The starting design was an antibody Fv that sat against a probable molybdenum cofactor guanylyltransferase from Exiguobacterium, with its acidic CDR-H3 loop laid across an arginine-rich surface. All structures and binding outcomes described here were computed, and none was measured experimentally.

Target: MIGIVLAGGRSRRFGSPKWQARYQGASFEERARQTLVSTTTAQWSVVPAGMVTDDYQLEDTFEWRGMGPLAGIVTVMRQKPDDWYAVCACDTPLLPSEVYERLALERDGRPVVAVADDRLHPLIALYPRSMLPRFEDALRRGERAVMPHVAAATIVTFDERDWFKNVNTPSEYAAVLRKEVD

Starting Fv: VH: EVQLVESGGGLVQPGRSLRLSCTASGFTFSDSYMSWVRQAPGKGLEWVAEIAIESSDYHTEYAESVKGRFTISRDDSKSIVYLQMNSLRTEDTALYYCTRFIDEEKLDEYGEEEGDSVWGKGTTVTVSS VL: DIQMTQSPSSVSASVGDRVTITCRASQSISYELNWYQQKPGKAPKLLIYAARTLQSGVPSRFSGSGSGTDFTLTISSLQPEDFASYFCQQDYSKTLTFGGGTKVEME

Binder residues carry H: for the heavy chain or L: for the light chain, and unprefixed residues belong to the target. Numbering runs sequentially along each chain rather than following an antibody scheme.

In CDR-H3, H:Asp103 formed a salt bridge with Arg13, H:Glu104 with Arg10 and Arg144, H:Glu105 with Lys18, and H:Asp108 with Arg144. The loop's backbone hydrogen-bonded to that of Val146 and Met147. CDR-H2 reached Arg12, Thr169, Ser171 and Glu172, while the light chain met Arg12, Arg65 and Arg144. Each mutant was compared with its parent, the best design up to that point.

## Mutant 1: L:Tyr92Leu

L:Tyr92, in CDR-L3, only grazed Arg12. Replacing it with leucine was predicted to diminish binding, and the substitution was dropped. The leucine lay against Gly15 and made a backbone hydrogen bond with Arg13. New salt bridges appeared elsewhere, but H:Asp103 lost Arg13, and CDR-H2 lost its hydrogen bonds to Thr169 and Ser171. Those losses may have outweighed the gains.

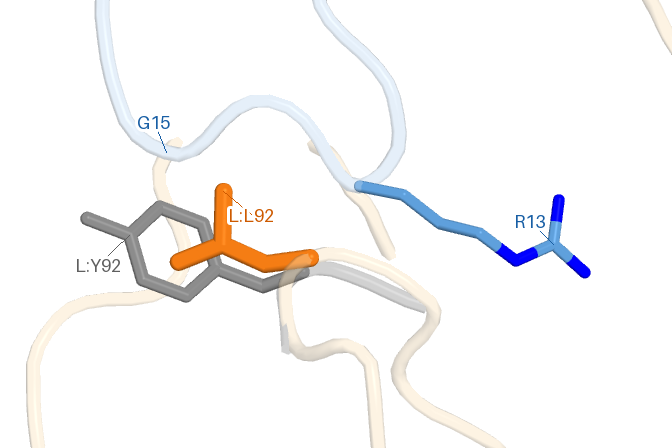
L:Tyr92Leu near Arg13 and Gly15, with the parent overlaid on the new pose, the old side chain gray, the new one orange and target residues blue. These views use one predicted model apiece and draw its polar contacts as dashes; the discussion ignores those that don't recur across predictions.

## Mutant 2: H:Gly111Leu + L:Tyr31His

H:Gly111 in CDR-H3 brushed Ala145, and L:Tyr31 in CDR-L1 had no consistent contact. With both replaced, predicted affinity was lower, so the parent stayed. The mutant could not be placed reliably on the target, leaving no contacts to explain the result and no way to blame either substitution alone.

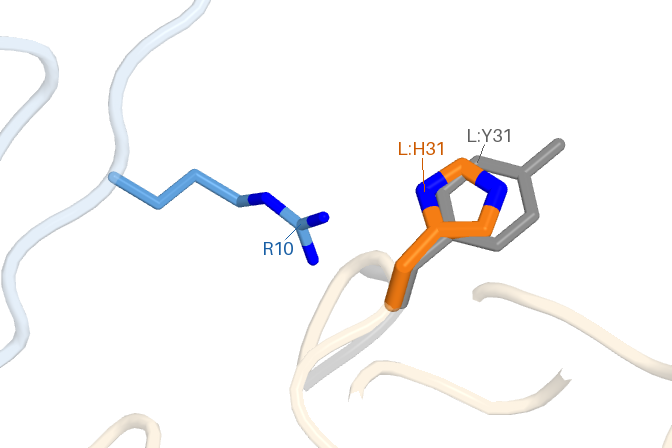
L:Tyr31His near Arg10, with the mutant overlaid on the parent's pose.

## Mutant 3: H:Glu104Thr

H:Glu104 in CDR-H3 formed salt bridges with Arg10 and Arg144. The threonine mutant was predicted to bind more tightly and became the parent. Threonine made no persistent contact, so the contacts do not explain the gain. One possibility is that removing a charge eased repulsion within this very acidic loop.

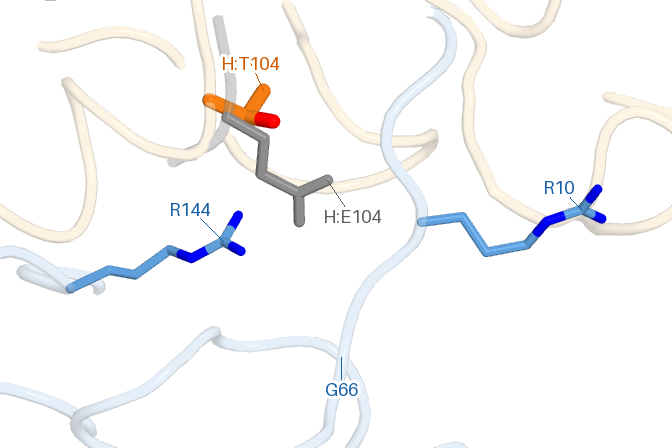
H:Glu104Thr with Arg10, Gly66 and Arg144.

## Mutant 4: H:Tyr33Phe

H:Tyr33 in CDR-H1 rested against Arg13. Removing its hydroxyl left predicted affinity about the same, and the parent was retained. Phenylalanine met Arg13 too, suggesting that the aromatic ring supplied the contact.

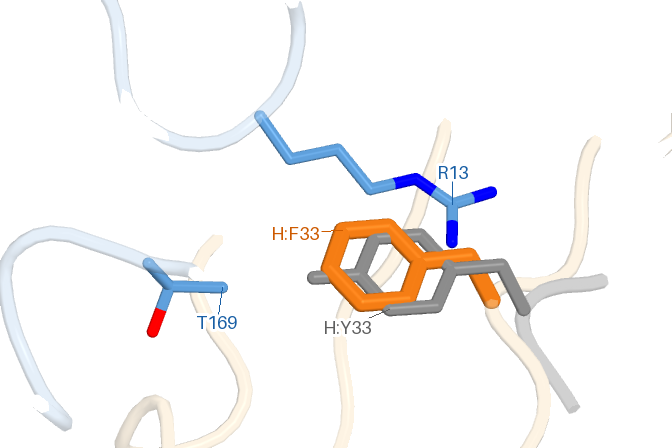
H:Tyr33Phe beside Arg13 and Thr169.

## Mutant 5: L:Ser30Arg + L:Ala50Ser

L:Ser30 in CDR-L1 had no stable partner, and L:Ala50 in CDR-L2 just reached Arg144. Together the substitutions were predicted to boost binding, and both were carried forward.

L:Arg30 only skimmed Pro48, whereas L:Ser50 hydrogen-bonded to Arg10 and Arg144. Arg10 also gained packing from H:Thr104 and a salt bridge with L:Glu32. A small hydroxyl accepting hydrogen bonds from arginines is a plausible explanation, though neither substitution was tested alone.

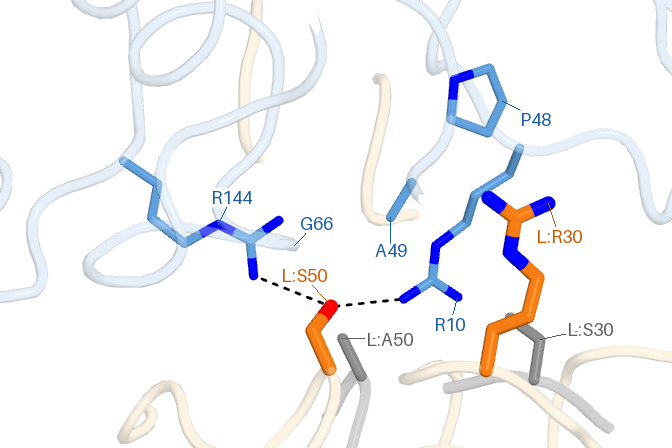
L:Ser30Arg + L:Ala50Ser with Arg10, Pro48, Gly66 and Arg144.

## Mutant 6: L:Glu32Trp

L:Glu32 in CDR-L1 lay along Arg10 and paired with its charge. The predicted effect of tryptophan was neutral, so glutamate stayed. The indole still leaned on Arg10 without the salt bridge. H:Glu105 gained salt bridges to Arg12 and Arg13, while CDR-H2 and H:Thr104 lost contacts, in what was probably an even trade.

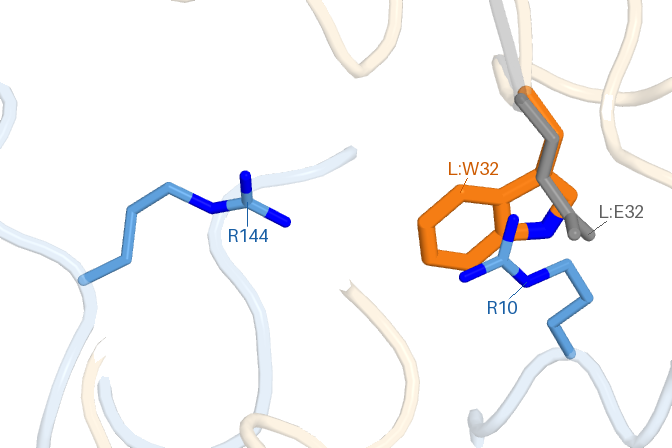
L:Glu32Trp beside Arg10 and Arg144.

## Mutant 7: H:Asp108Glu

H:Asp108 in CDR-H3 pressed against Pro69 and Arg144, formed a salt bridge with the latter and shared a backbone hydrogen bond with Val146. Predicted affinity rose with glutamate, making this the new parent. H:Glu108 kept all those interactions and also reached Gly68. Its extra methylene likely improved the fit while preserving the charge.

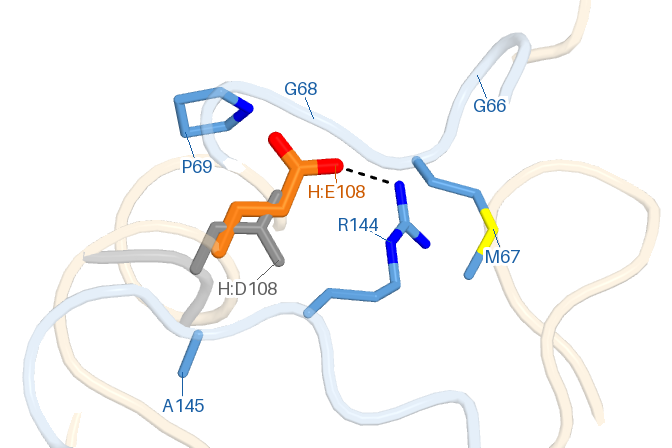
H:Asp108Glu among Gly68, Pro69, Arg144 and their neighbors.

## Mutant 8: H:Tyr33Phe

H:Tyr33 still sat against Arg13 when phenylalanine was tried in the updated parent. Predicted affinity again hardly moved, and tyrosine remained. The ring kept its contact, reinforcing the inference that the hydroxyl mattered little.

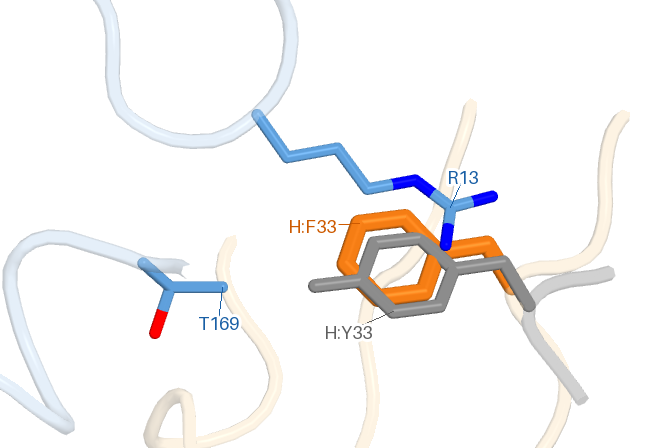
H:Tyr33Phe with Arg13 and Thr169.

## Mutant 9: L:Ser50Asn

L:Ser50 linked Arg10 and Arg144 through hydrogen bonds. The asparagine mutant was predicted to bind more weakly and was discarded. Asparagine held Arg10 but released Arg144. Although L:Tyr49 picked up a hydrogen bond to Arg144, L:Tyr31 came away from Gly66. The larger amide probably fitted between the arginines less well than serine's hydroxyl.

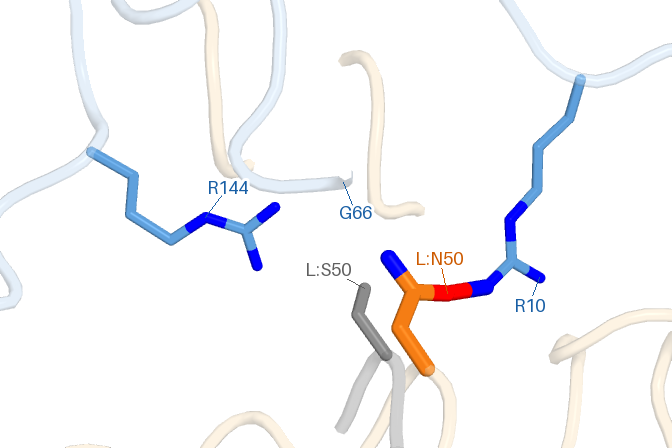
L:Ser50Asn with Arg10, Gly66 and Arg144.

## Mutant 10: H:Ser55Tyr

H:Ser55 in CDR-H2 touched Glu172 and hydrogen-bonded to it. Tyrosine made no appreciable difference to predicted binding and was not adopted. It stayed against Glu172 but bonded to the backbone of Asn166. H:Ser56 switched its hydrogen bond from Thr169 to Glu172, and L:Arg30 bonded to the Gly8 backbone. The rearranged network was apparently worth about as much as the old one.

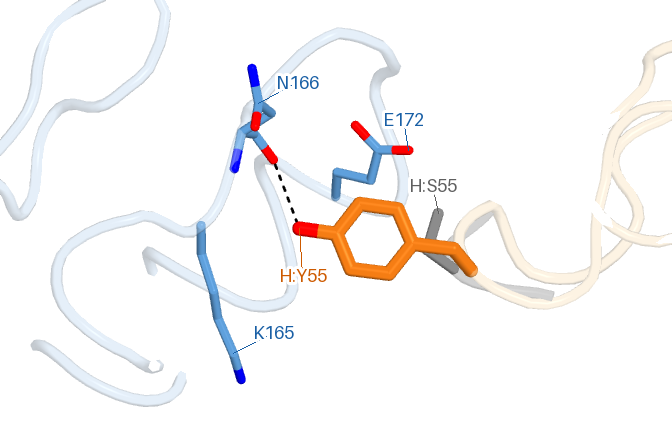
H:Ser55Tyr near Lys165, Asn166 and Glu172.

## Mutant 11: H:Ser55Tyr + H:Leu107Val

Here the substitution beside Glu172 was combined with one at H:Leu107, a CDR-H3 residue in glancing contact with Ala145. Predicted affinity held roughly level, and neither was kept. H:Tyr55 again met Asn166 and Glu172, while valine grazed Ala145. Among other shifts, H:Asp57 settled against Ser171 and H:Glu105 lost its hold on Arg10, changes that may have offset each other.

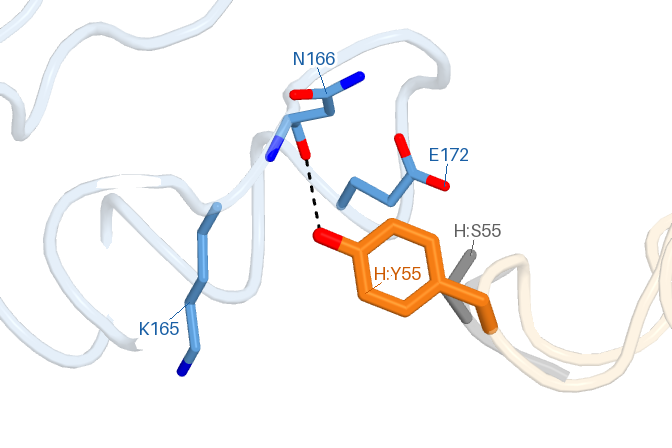
H:Ser55Tyr in the double mutant, with Lys165, Asn166 and Glu172.

## Mutant 12: H:Leu107Val

H:Leu107, lightly touching Ala145, was then shortened on its own. The predicted effect was negligible, and the parent stood. Valine's contact was equally slight, suggesting a peripheral side chain. New hydrogen bonds from H:Thr104 to Arg10 and from L:Arg30 to Gly8 perhaps balanced the contacts lost between H:Glu105 and Arg10 and between H:Glu109 and Pro122.

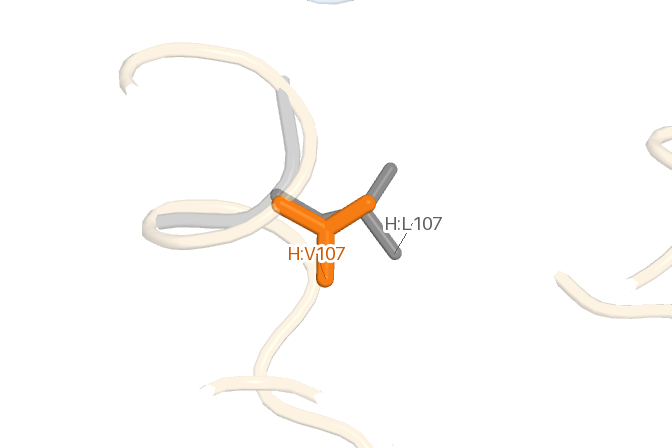
H:Leu107Val, with no target residue near enough to be drawn.

## Mutant 13: H:Glu109Phe

H:Glu109 in CDR-H3 nestled against Pro122 and Leu123, its backbone hydrogen-bonded to the backbones of Val146 and Met147. With phenylalanine, predicted affinity fell sharply, and the mutant was rejected. Of those contacts, only the one with Leu123 survived. CDR-H2 and H:Glu105 also lost interactions, though H:Thr104 gained a bond to Arg10. The bulky ring probably pushed the loop out of its backbone pairing.

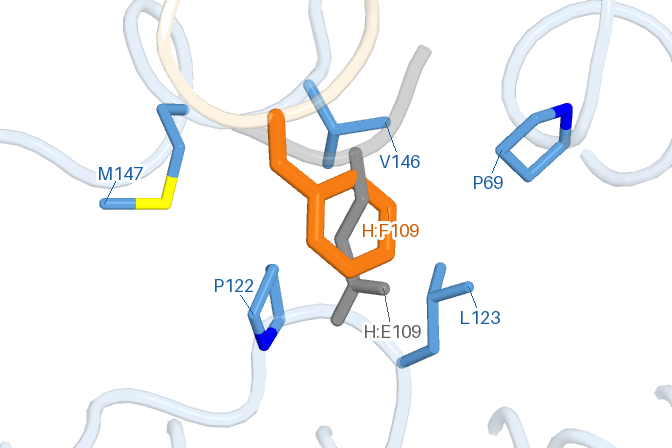
H:Glu109Phe among Pro69, Pro122, Leu123, Val146 and Met147.

## Mutant 14: H:Glu108Tyr

H:Glu108 contacted Gly68 and Pro69, paired with Arg144 and bonded to the Val146 backbone. The tyrosine mutant was predicted to bind about as tightly, so glutamate was retained. The Fv shifted, setting the ring against Gly8, Gly9, Gly68 and Pro69 and giving up this position's links to Arg144 and Val146. H:Glu105 engaged Arg12 and Arg13 as CDR-H2 lost contacts. Broader packing and the new charge pairing may have compensated for the losses.

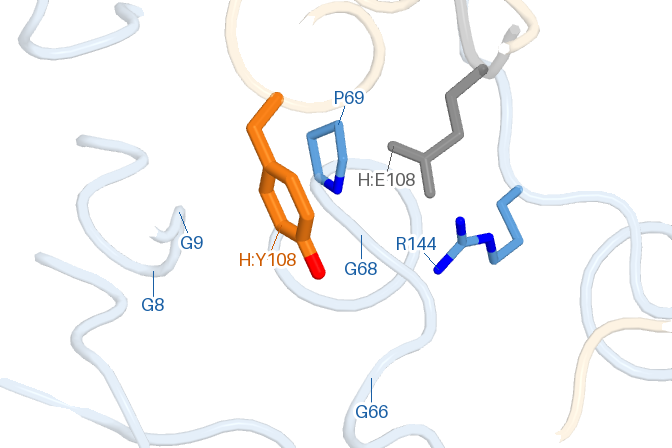
H:Glu108Tyr near Gly8, Gly9, Gly68, Pro69 and Arg144, with the parent overlaid on the new pose.

## Mutant 15: L:Tyr49Trp

L:Tyr49, a framework residue bordering CDR-L2, lay against Arg144. Predicted affinity was higher with tryptophan, and the substitution was kept. It likewise rested on Arg144, while H:Thr104 gained a hydrogen bond to Arg10. The broader, electron-rich indole may have offered arginine a better cation–π surface.

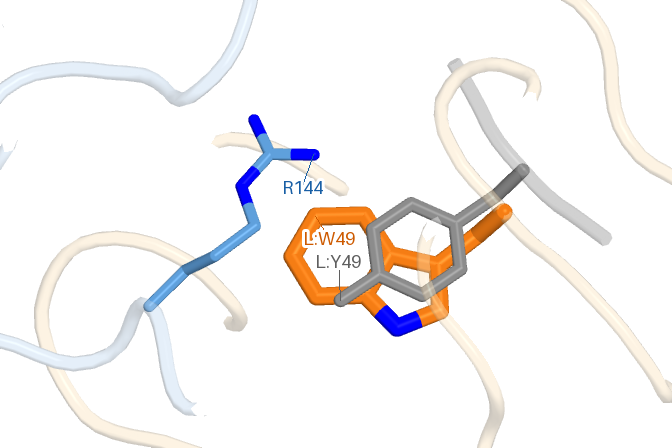
L:Tyr49Trp beside Arg144.

## The resulting design

The best design was mutant 15, carrying H:Glu104Thr + H:Asp108Glu + L:Ser30Arg + L:Tyr49Trp + L:Ala50Ser. Its predicted affinity was far higher than that of the starting Fv, and its interface was modelled with confidence.

Final Fv: VH: EVQLVESGGGLVQPGRSLRLSCTASGFTFSDSYMSWVRQAPGKGLEWVAEIAIESSDYHTEYAESVKGRFTISRDDSKSIVYLQMNSLRTEDTALYYCTRFIDTEKLEEYGEEEGDSVWGKGTTVTVSS VL: DIQMTQSPSSVSASVGDRVTITCRASQSIRYELNWYQQKPGKAPKLLIWSARTLQSGVPSRFSGSGSGTDFTLTISSLQPEDFASYFCQQDYSKTLTFGGGTKVEME

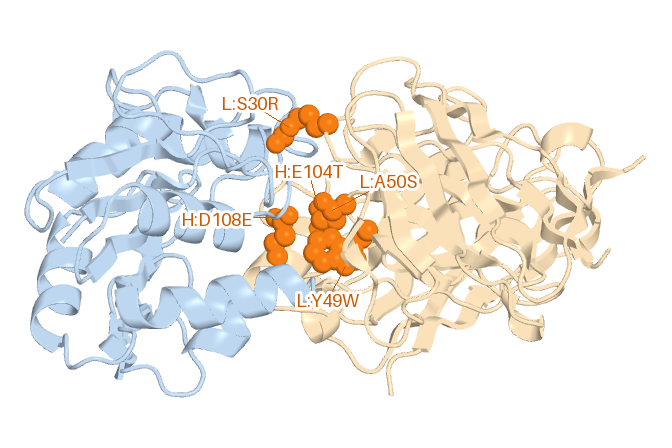
The whole final complex, with the target pale blue, the binder pale orange and the side chains that differ from the start as orange spheres.

## What the predictions favored

The predictions favored a binder that paired its CDR-H3 backbone with Val146 and Met147 and surrounded the target's arginines with a mix of acidic, small polar and aromatic side chains. H:Glu109 sat at the heart of that backbone pairing. At H:108, reach toward Gly68 and Pro69 seemed more important than charge, since glutamate surpassed aspartate and tyrosine matched glutamate in a shifted pose. Around Arg144 and Arg10, the preferred residues were tryptophan at L:49, threonine at H:104 and serine at L:50, the last introduced together with L:Arg30.

Salt bridges from H:Glu50 to Arg12, H:Asp103 to Arg13, H:Glu105 to Lys18, H:Glu114 to Arg119 and L:Asp91 to Arg10 also supported the final model, as did H:Tyr110 against Arg119, Pro122 and Met147, but these positions were never varied. Either tyrosine or phenylalanine served at H:33, and the alternatives tried at H:55, H:107 and L:32 were tolerated without predicted gain.

The predictions argued most strongly against a bulky ring at H:109. They also disfavored asparagine at L:50, leucine at L:92 and the combination H:Gly111Leu + L:Tyr31His. Even on this basic surface, an acid was not always preferred, and the better modelled binders matched side-chain size and polarity to each position while keeping the backbone pairing intact.